The target was the tRNA(adenine(34)) deaminase of Spiroplasma, an enzyme that converts adenosine to inosine at the wobble position of tRNA. The site comprised a helix near the target's C-terminus, which offered hydrophobic and charged side chains, and several neighboring loops. The binder was a helical miniprotein of 67 residues. All structures and binding effects described here were computed, and none was measured.

Target sequence: MKKKLLNILKDLTEQTKNSQDIPVAAIIIDDDGNVLSQACNTRVKNNSLIEHAEINALTSAVDKVKSFHLEKYKIVTTLEPCLMCLGAIEQAYISEVIYIVDNHKLGPLTCQMLDKSTSRLKITKWNDIEVEEYFISELKNFFKNLRDQGDDKYGRN

Starting binder sequence: SLRMARERAMLSIRVAFDGGPLEGMREVENKLEALFRRFAAENPDTPENEQRFRDLVDELLDKLNVF

Modelled complex:
């Protein structure tokens, strides 16, 4: 199960290279590990402010089950969700967030901030150092290229 | 140039904090500005020093867990 999900997540983050989106992926799974929906970031691709991987995956999942209530499902993310995405995940009644890389920027983790405001969302770290280092490396490479290159795409955003 | 390297680093910080807490972003920006001012005061703006500054920026951001 974990190897199957990992391969899907890696393929999704590779897709962001075509549009220069931040390499983040999300999948929504049931208790048996069957994939309901999957997505990557498309904010740059579609010029859409909120099209994070998590939002795209939730939107697709709601469309497939024809319900805003996804209590039977978990979401797996390559990066700890931001506050916007955690709010959307809560509104969809997702039972658990499983994330790989901490979204650590000075201050508390976003997931720790939300824990004070909700008791029903279970939040779990994937806890595999090789997997974490893979996705950290992709993120670091993306931002280093952004710093080192004169690509006007982000300079105009 | 050192100025351009600073500007690209500031852009990278803003993109990394997209959707994140504004005060955390400003704290990182302040640390970057302090690094730039100290480095630029002591080092002429040459391609070699530009690369040294970029390396220091990468180290700073890595320590702060900002990609």
């Amino acid at each position: 199960m974990k190897k199957k999900l990992l391969n899907i997540l890696k393929d999704l983050t590779e897709q962001t290279k075509n549009s220069q989106d931040i390499p983040v992926a999300a999948i929504i799974i049931d208790d048996d590990g069957n994939v309901l929906s999957q997505a990557c970031n498309t904010r740059v691709k579609n010029n859409s402010l909120i099209e994070h991987a998590e939002i795209n995956a939730l939107t697709s999942a709601v469309d497939k089950v024809k319900s805003f209530h996804l209590e039977k499902y978990k979401i797996v993310t390559t990066l700890e969700p931001c506050l916007m995405c955690l709010g959307a995940i809560e509104q969809a009644y997702i039972s658990e967030v499983i994330y790989i890389v901490d979204n650590h920027k000075l201050g508390p983790l976003t997931c720790q901030m939300l824990d004070k405001s909700t008791s029903r969302l279970k939040i779990t770290k994937w806890n595999d150092i090789e997997v974490e280092e893979y996705f950290i490396s992709e993120l670091k490479n993306f931002f280093k290229n952004l710093r080192d290159q004169g690509d006007d795409k982000y300079g105009r955003n | 140039s050192l100025r351009m390297a600073r500007e690209r680093a500031m852009l990278s910080i803003r993109v990394a904090f997209d959707g994140g807490p504004l005060e955390g972003m400003r704290e990182v920006e302040n640390k970057l500005e302090a690094l730039f001012r100290r480095f630029a005061a002591e080092n002429p703006d040459t391609p070699e020093n530009e690369q040294r500054f970029r390396d220091l920026v990468d180290e700073l951001l890595d320590k702060l867990n900002v990609f």

Each round made one or two swaps in the binder and compared the result with the parent sequence, the best design up to that point.

## Round 1: Arg54→Val

Arg54, in the binder's third helix, only grazed target Asp148. With valine there, predicted affinity was much lower, and the parent sequence was kept. The variant could not be placed reliably on the target. Losing a positive charge near Asp148 may have mattered, although so faint a contact does not explain the size of the effect.

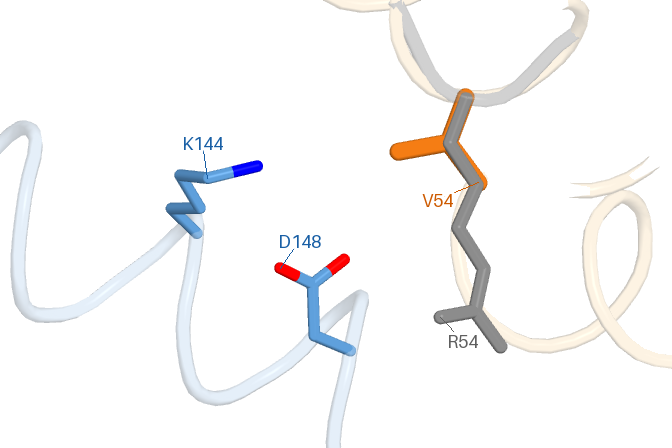
Arg54→Val overlaid on the parent pose near target Lys144 and Asp148, with the old side chain gray, the new one orange and target residues blue. Each close-up shows one of several predicted models, with close polar atoms joined by dashes; only those that persist from model to model count as bonds in the text.

## Round 2: Arg8→Gly and Leu61→Trp

Arg8, in the first helix, hydrogen-bonded to the backbone of target Leu146 and Gln149 and lay against Arg147 and Gly150. Leu61, in the third helix, also rested on target Arg147. The variant was a far poorer predicted binder and was discarded. Its position on the target was uncertain. Glycine cannot make arginine's side-chain hydrogen bonds, and tryptophan may have crowded Arg147, so either swap could have been responsible.

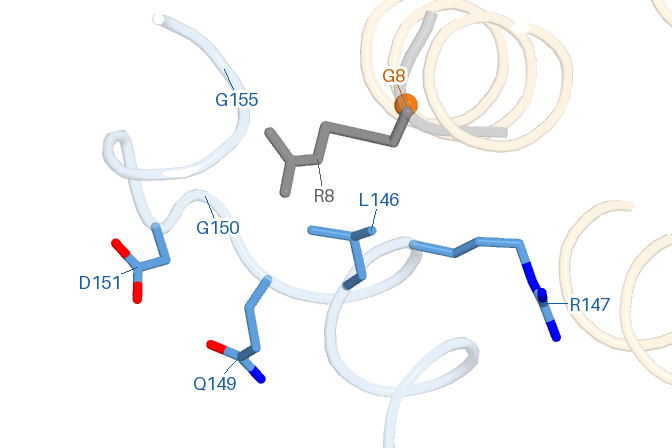
Arg8→Gly overlaid on the parent pose, with target Leu146, Arg147, Gln149 and Gly150.

## Round 3: Lys31→Met

Lys31, in the second helix, had no persistent contact with the target. Predicted affinity was essentially unchanged, so the parent sequence stayed. Methionine also remained clear of the target, which probably explains why removing the charge mattered little.

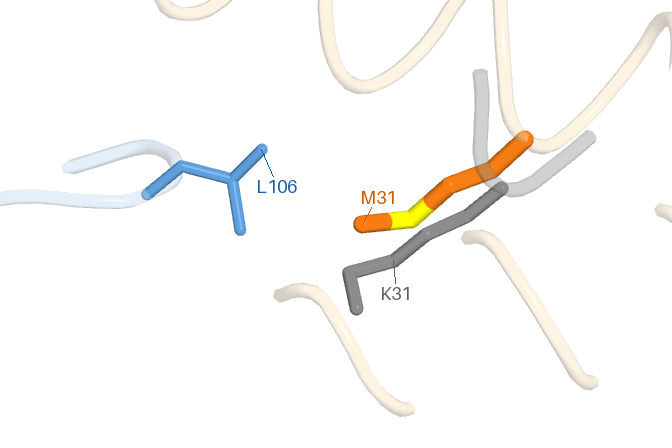
Lys31→Met with target Leu106.

## Round 4: Phe67→Pro

The binder's C-terminal Phe67 nestled among target Leu79, Val101, Leu139 and Phe143, and its backbone hydrogen-bonded to Arg147. The swap gave a poorer predicted binder and was dropped. Proline kept the hydrogen bond but reached only Phe143 in that cluster, and binder Asn65 lost touch with target His104. The small ring probably left much of the hydrophobic patch uncovered.

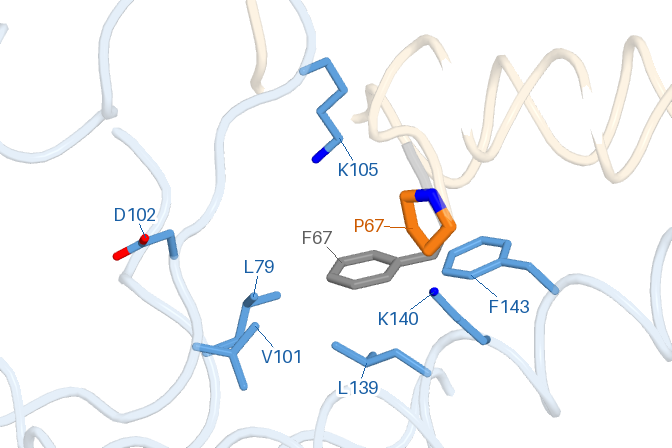
Phe67→Pro with target Leu79, Val101, Leu139 and Phe143.

## Round 5: Ala9→Ile and Gly24→Ala

Ala9, in the first helix, brushed target Arg147, while Gly24, in the second, was just within reach of target Leu106. Predicted affinity fell sharply, and neither swap was kept. No dependable binding mode emerged. Both swaps added bulk where space may have been limited, but their effects could not be separated.

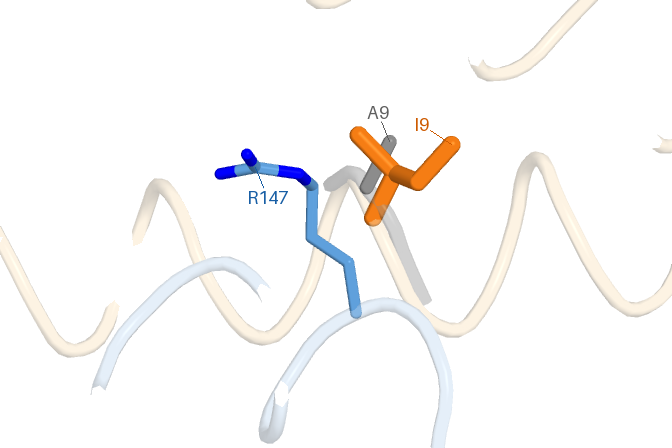
Ala9→Ile overlaid on the parent pose beside target Arg147.

## Round 6: Ala9→Leu and Glu27→Asn

Ala9, at the edge of target Arg147, was changed together with Glu27, a second-helix residue lying against target Leu106. This variant was a poorer predicted binder and was set aside. Leu9 still only skimmed Arg147, and the shorter Asn27 no longer reached the target consistently. Binder Ser12 lost its hydrogen bond to Arg147, while binder Ser12, Asp18 and Arg54 gained contacts with target Leu146, Arg43 and Asp148, respectively. The losses apparently outweighed the gains.

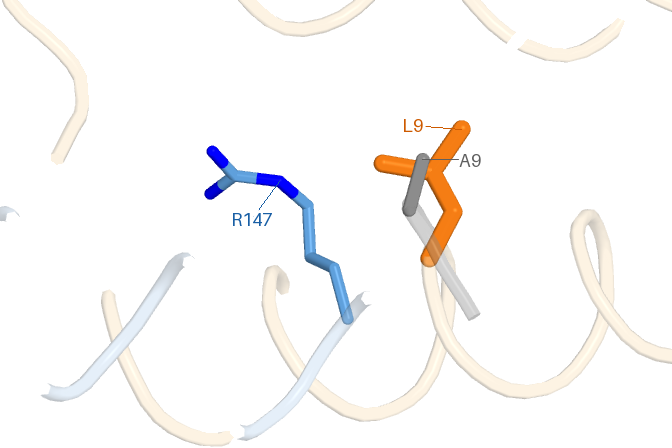
Ala9→Leu with target Arg147.

## Round 7: Gly24→Ala and Asn65→His

Gly24 lay at the fringe of target Leu106, and Asn65, in the binder's C-terminal loop, leaned on target His104. Predicted affinity was much lower, leaving the parent sequence in place. The modelled placement was unreliable. Gly24→Ala was shared with round 5, which cast suspicion on it without clearing the histidine.

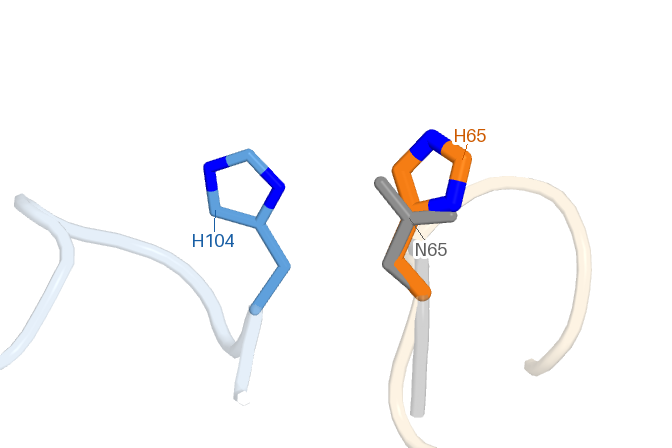
Asn65→His overlaid on the parent pose beside target His104.

## Round 8: Ser12→Asp and Val15→Ala

Both positions lay in the first helix, where Ser12 touched and hydrogen-bonded to target Arg147 and Val15 sat among target Ile22, Phe143, Leu146 and Tyr154. The result was a far poorer predicted binder, and it was rejected. No well-defined complex was obtained. Alanine may have left a hydrophobic cavity, and aspartate, although opposite in charge to Arg147, may have fitted poorly in serine's place.

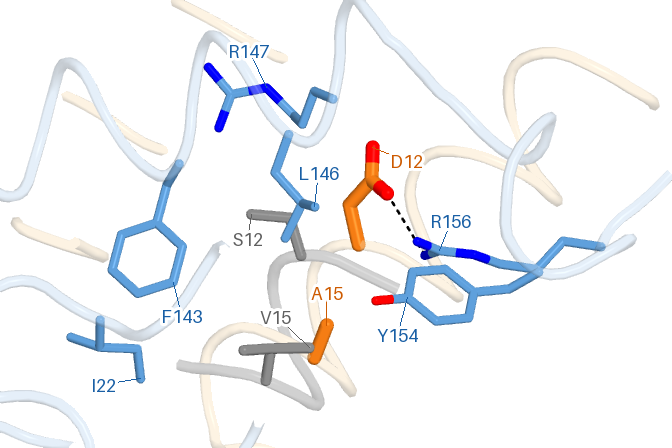
Ser12→Asp and Val15→Ala with target Ile22, Phe143, Leu146, Arg147 and Tyr154.

## Round 9: Ala16→Pro and Phe67→Asn

Ala16, late in the first helix, met target Phe143, which also belonged to the hydrophobic cluster around binder Phe67. Predicted affinity dropped steeply, and the parent sequence was retained. The variant had no trustworthy placement. Proline can distort a helix, and asparagine is small and polar for such a patch, so both were plausible causes.

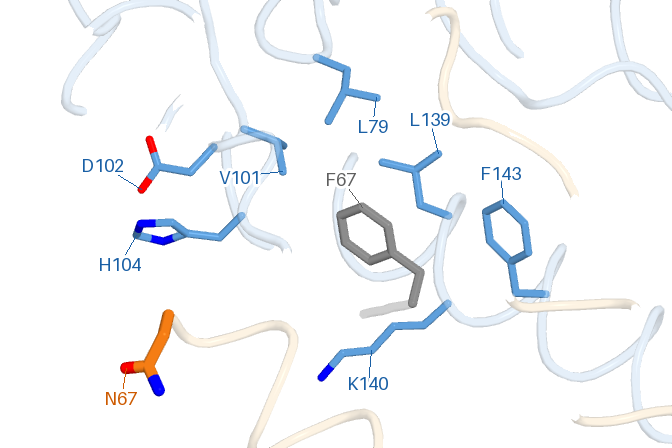
Phe67→Asn overlaid on the parent pose, with target Leu79, Val101, Leu139 and Phe143.

## Round 10: Gly24→Phe and Lys31→Ile

In the second helix, Gly24 made marginal contact with target Leu106, and Lys31 had no regular partner on the target. The pair produced a much poorer predicted binder and was not kept. Its orientation on the target was unresolved. Because position 31 had tolerated methionine and every replacement of Gly24 had accompanied a large loss, crowding at position 24 seemed the likelier cause, though it was never tested alone.

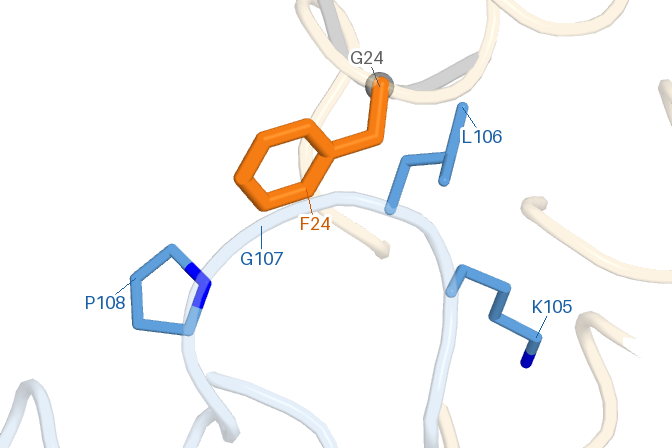
Gly24→Phe overlaid on the parent pose, with target Lys105, Leu106, Gly107 and Pro108.

## Round 11: Leu11→Gly

Leu11, in the first helix, lay across target Leu146 and Tyr154. Predicted affinity was about the same, and the parent sequence stood. Glycine gave up both contacts, while binder Asp18 settled against target Arg43. The leucine apparently contributed little, or the new contact made up for it.

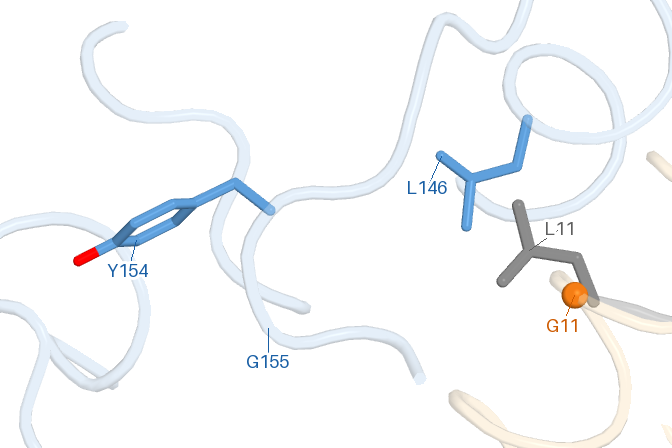
Leu11→Gly with target Leu146, Tyr154 and Gly155.

## Round 12: Asn65→Tyr

Asn65, in the C-terminal loop, rested against target His104. The variant was a better predicted binder and became the parent sequence. Tyrosine kept that contact, and binder Arg8 gained a hydrogen bond to the backbone of target Asp148. The broad ring may have covered His104 better than asparagine did, although histidine, also aromatic, had brought no evident benefit alongside Gly24→Ala.

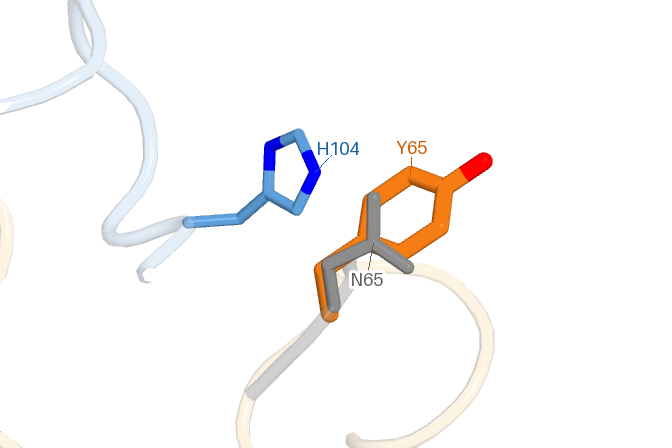
Asn65→Tyr with target His104.

## Round 13: Phe17→Tyr and Phe67→Tyr

Phe17, at the end of the first helix, lay along target Lys105. Phe67 now touched target Lys140 as well as Leu79, Val101, Leu139 and Phe143, and still made its backbone hydrogen bond to Arg147. Predicted affinity was higher, and both swaps joined Tyr65 in the parent sequence.

Tyr17 stayed on Lys105. Tyr67 shifted to target Ile136, Leu139, Lys140 and Phe143, and its backbone now bonded to Lys105. Binder Ala16 and Asp18 gained contacts with target Lys105 and His52, respectively, and binder Arg8 exchanged its bond to the Asp148 backbone for one to Leu146. Binder Ser12 lost its hydrogen bond to target Arg147, and binder Asp62 its salt bridge to target Lys140. Closer engagement of Lys105 may have outweighed those losses, but neither tyrosine could be credited alone.

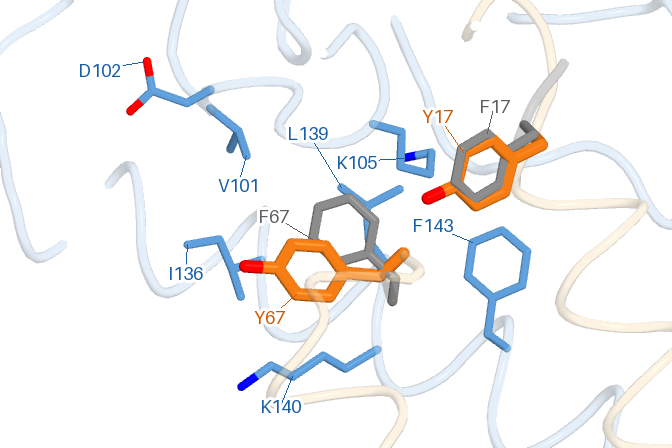
Phe17→Tyr and Phe67→Tyr with target Lys105, Ile136, Leu139, Lys140 and Phe143.

## Round 14: Arg54→Phe and Tyr65→Phe

In this parent sequence, Arg54 formed salt bridges with target Asp148 and Asp151 and a hydrogen bond to the Arg147 backbone, while Tyr65 lay against target His104. The variant was a far poorer predicted binder and was discarded. Phe65 kept its contact, but Phe54 merely leaned on Arg147. Binder Asp62 regained its salt bridge to target Lys140, whereas binder Arg8, Asp18 and Asp58 lost links to target Leu146, His52 and Lys144, respectively. Taken with round 1, this suggested a need for arginine's charge at position 54, though the missing hydroxyl at 65 could have contributed.

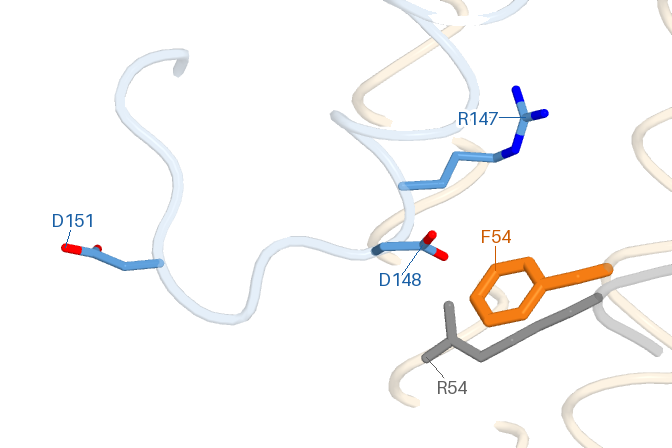
Arg54→Phe with target Arg147, Asp148 and Asp151.

## Round 15: Pro21→Ser and Leu22→Arg

Pro21, in the loop after the first helix, touched target Leu106, and Leu22, at the start of the second helix, made no lasting target contact. Predicted affinity rose, and both swaps entered the parent sequence. Ser21 formed a hydrogen bond with target Lys105, backbone to backbone, while Arg22 stayed off the target. Binder Arg8 traded its bonds to the backbone of target Leu146 and Gln149 for one to Gly150, and binder Asp18 lost its side-by-side contact with target His52. Unlike proline, serine has a backbone NH and leaves a loop flexible, which may have allowed the new bond. An indirect benefit from Arg22 remained possible.

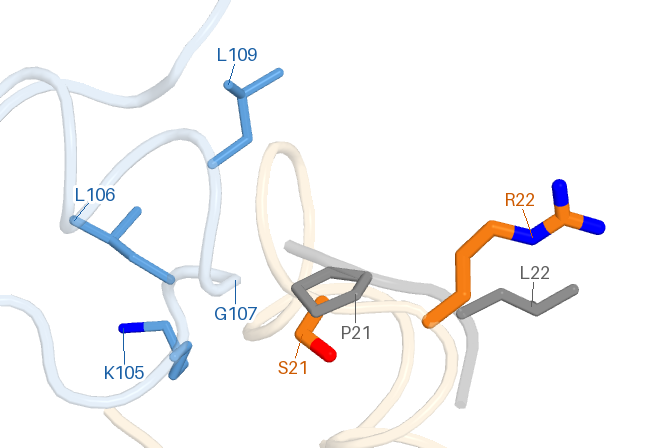
Pro21→Ser and Leu22→Arg with target Lys105, Leu106, Gly107 and Leu109.

## Round 16: Leu11→Arg and Asp62→Asn

Leu11 now contacted target Leu146 and Asp152, and Asp62, in the third helix, lay against target Lys140. The variant was a comparable predicted binder and did not replace the parent sequence. Arg11 only grazed target Leu146, Asp151 and Asn157, Asn62 stayed on Lys140, and binder Arg8 lost its bond to target Gly150. Position 11 again appeared tolerant, and the charge at 62 may have been dispensable because it no longer formed a salt bridge.

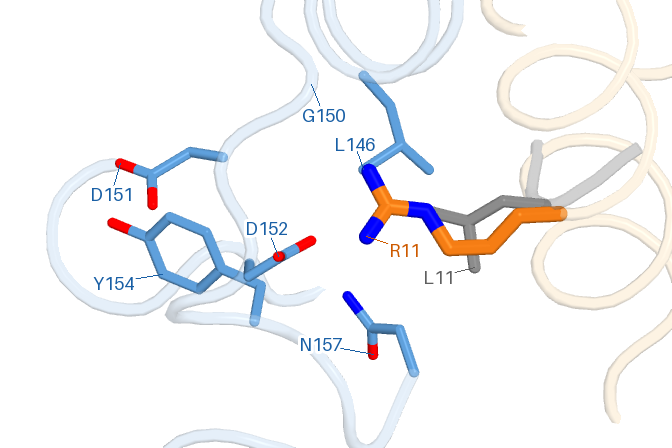
Leu11→Arg with target Leu146, Asp151, Asp152 and Asn157.

## Round 17: Val57→Gln and Leu61→Trp

Both third-helix residues faced target Arg147, with Val57 at its margin and Leu61 firmly against it. Predicted affinity was far lower, so neither swap was adopted. The complex could not be modelled with confidence. Tryptophan at 61 had now accompanied a large loss twice, consistent with crowding near Arg147, but each time a second swap was present.

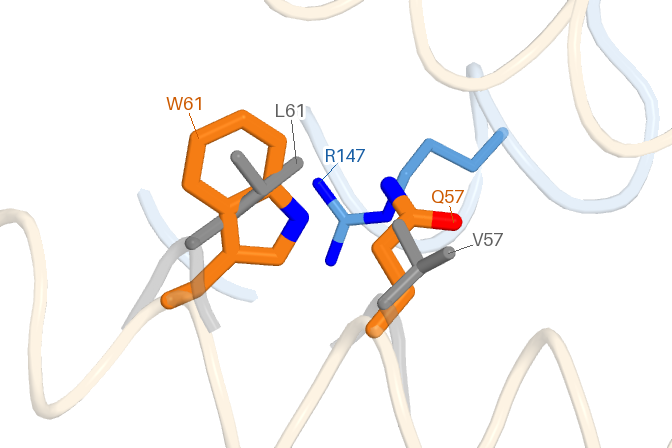
Val57→Gln and Leu61→Trp overlaid on the parent pose beside target Arg147.

## Round 18: Ala16→Ser and Asp62→Ile

Ala16 sat against target Lys105 and Phe143, and Asp62 against target Lys140. These swaps made a much poorer predicted binder and were dropped. No reliable binding arrangement was found. A hydroxyl may have been unwelcome beside Phe143, or branched, nonpolar isoleucine may have suited position 62 less than aspartate or asparagine did.

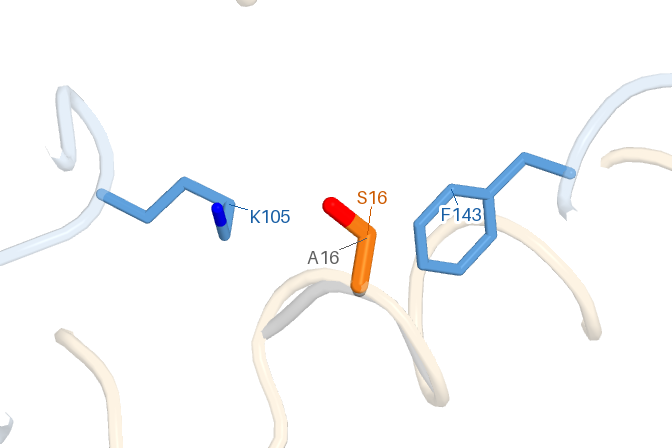
Ala16→Ser overlaid on the parent pose, with target Lys105 and Phe143.

## Round 19: Tyr17→Leu and Tyr67→Met

Tyr17 lay along target Lys105, while Tyr67 bonded to that lysine through its backbone and covered target Ile136, Leu139, Lys140 and Phe143. Predicted affinity fell substantially, and the parent sequence was kept. Leu17 touched Lys105 and Leu106. Met67 lost Ile136, and its backbone bond reverted to target Arg147. Binder Ala16 and Asp18 gained backbone bonds to Lys105, and binder Asp58 a contact with target Lys144. However, Ala16 no longer nestled against Lys105, and Asp18 lost contacts with target Arg43 and His52. An aromatic ring was probably important at one or both positions.

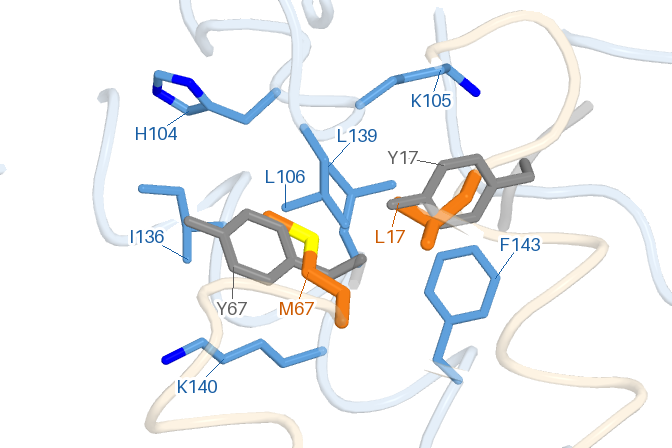
Tyr17→Leu and Tyr67→Met with target Lys105, Leu106, Ile136, Leu139, Lys140 and Phe143.

## The final design

The best design came from round 15 and carried Phe17→Tyr, Pro21→Ser, Leu22→Arg, Asn65→Tyr and Phe67→Tyr. It was a far better predicted binder than the starting design, and its interface was modelled with confidence.

Final binder sequence: SLRMARERAMLSIRVAYDGGSREGMREVENKLEALFRRFAAENPDTPENEQRFRDLVDELLDKLYVY

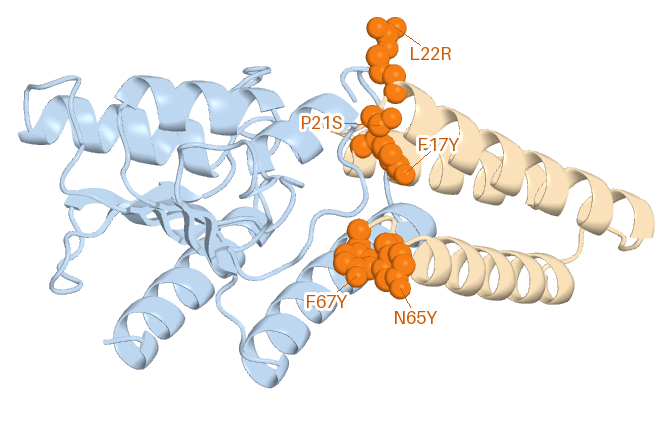
The final complex, with the target pale blue, the binder pale orange and side chains that differ from the start shown as orange spheres.

## What the predictions favored

Along the target's C-terminal helix, the predictions favored hydrophobic cover combined with complementary charges. Binder Val15 and Ala16 met target Phe143, and an aromatic residue at binder position 67 covered the patch around target Leu139 and Phe143. Binder Arg54 paired with target Asp148, binder Asp58 with target Lys144 and Arg147, and binder Arg8 bonded to the nearby target backbone. Binder Ser12 and Leu61 flanked target Arg147.

At the target's loops, the favored design placed Tyr65 on target His104 and Tyr17 on target Lys105, with backbone hydrogen bonds to that lysine from binder Ser21 and Tyr67. Binder Asp18 engaged target Arg43 and His52. Binder position 11 tolerated very different side chains, position 31 accepted methionine, and position 62 accepted asparagine.

Single swaps argued against valine at binder position 54 and proline at 67. With less certainty, because the swaps came in pairs, the predictions also disfavored any side chain at 24, tryptophan at 61, loss of the ring at 17, asparagine or methionine at 67, and replacement of Arg8, Ser12, Val15 or Ala16.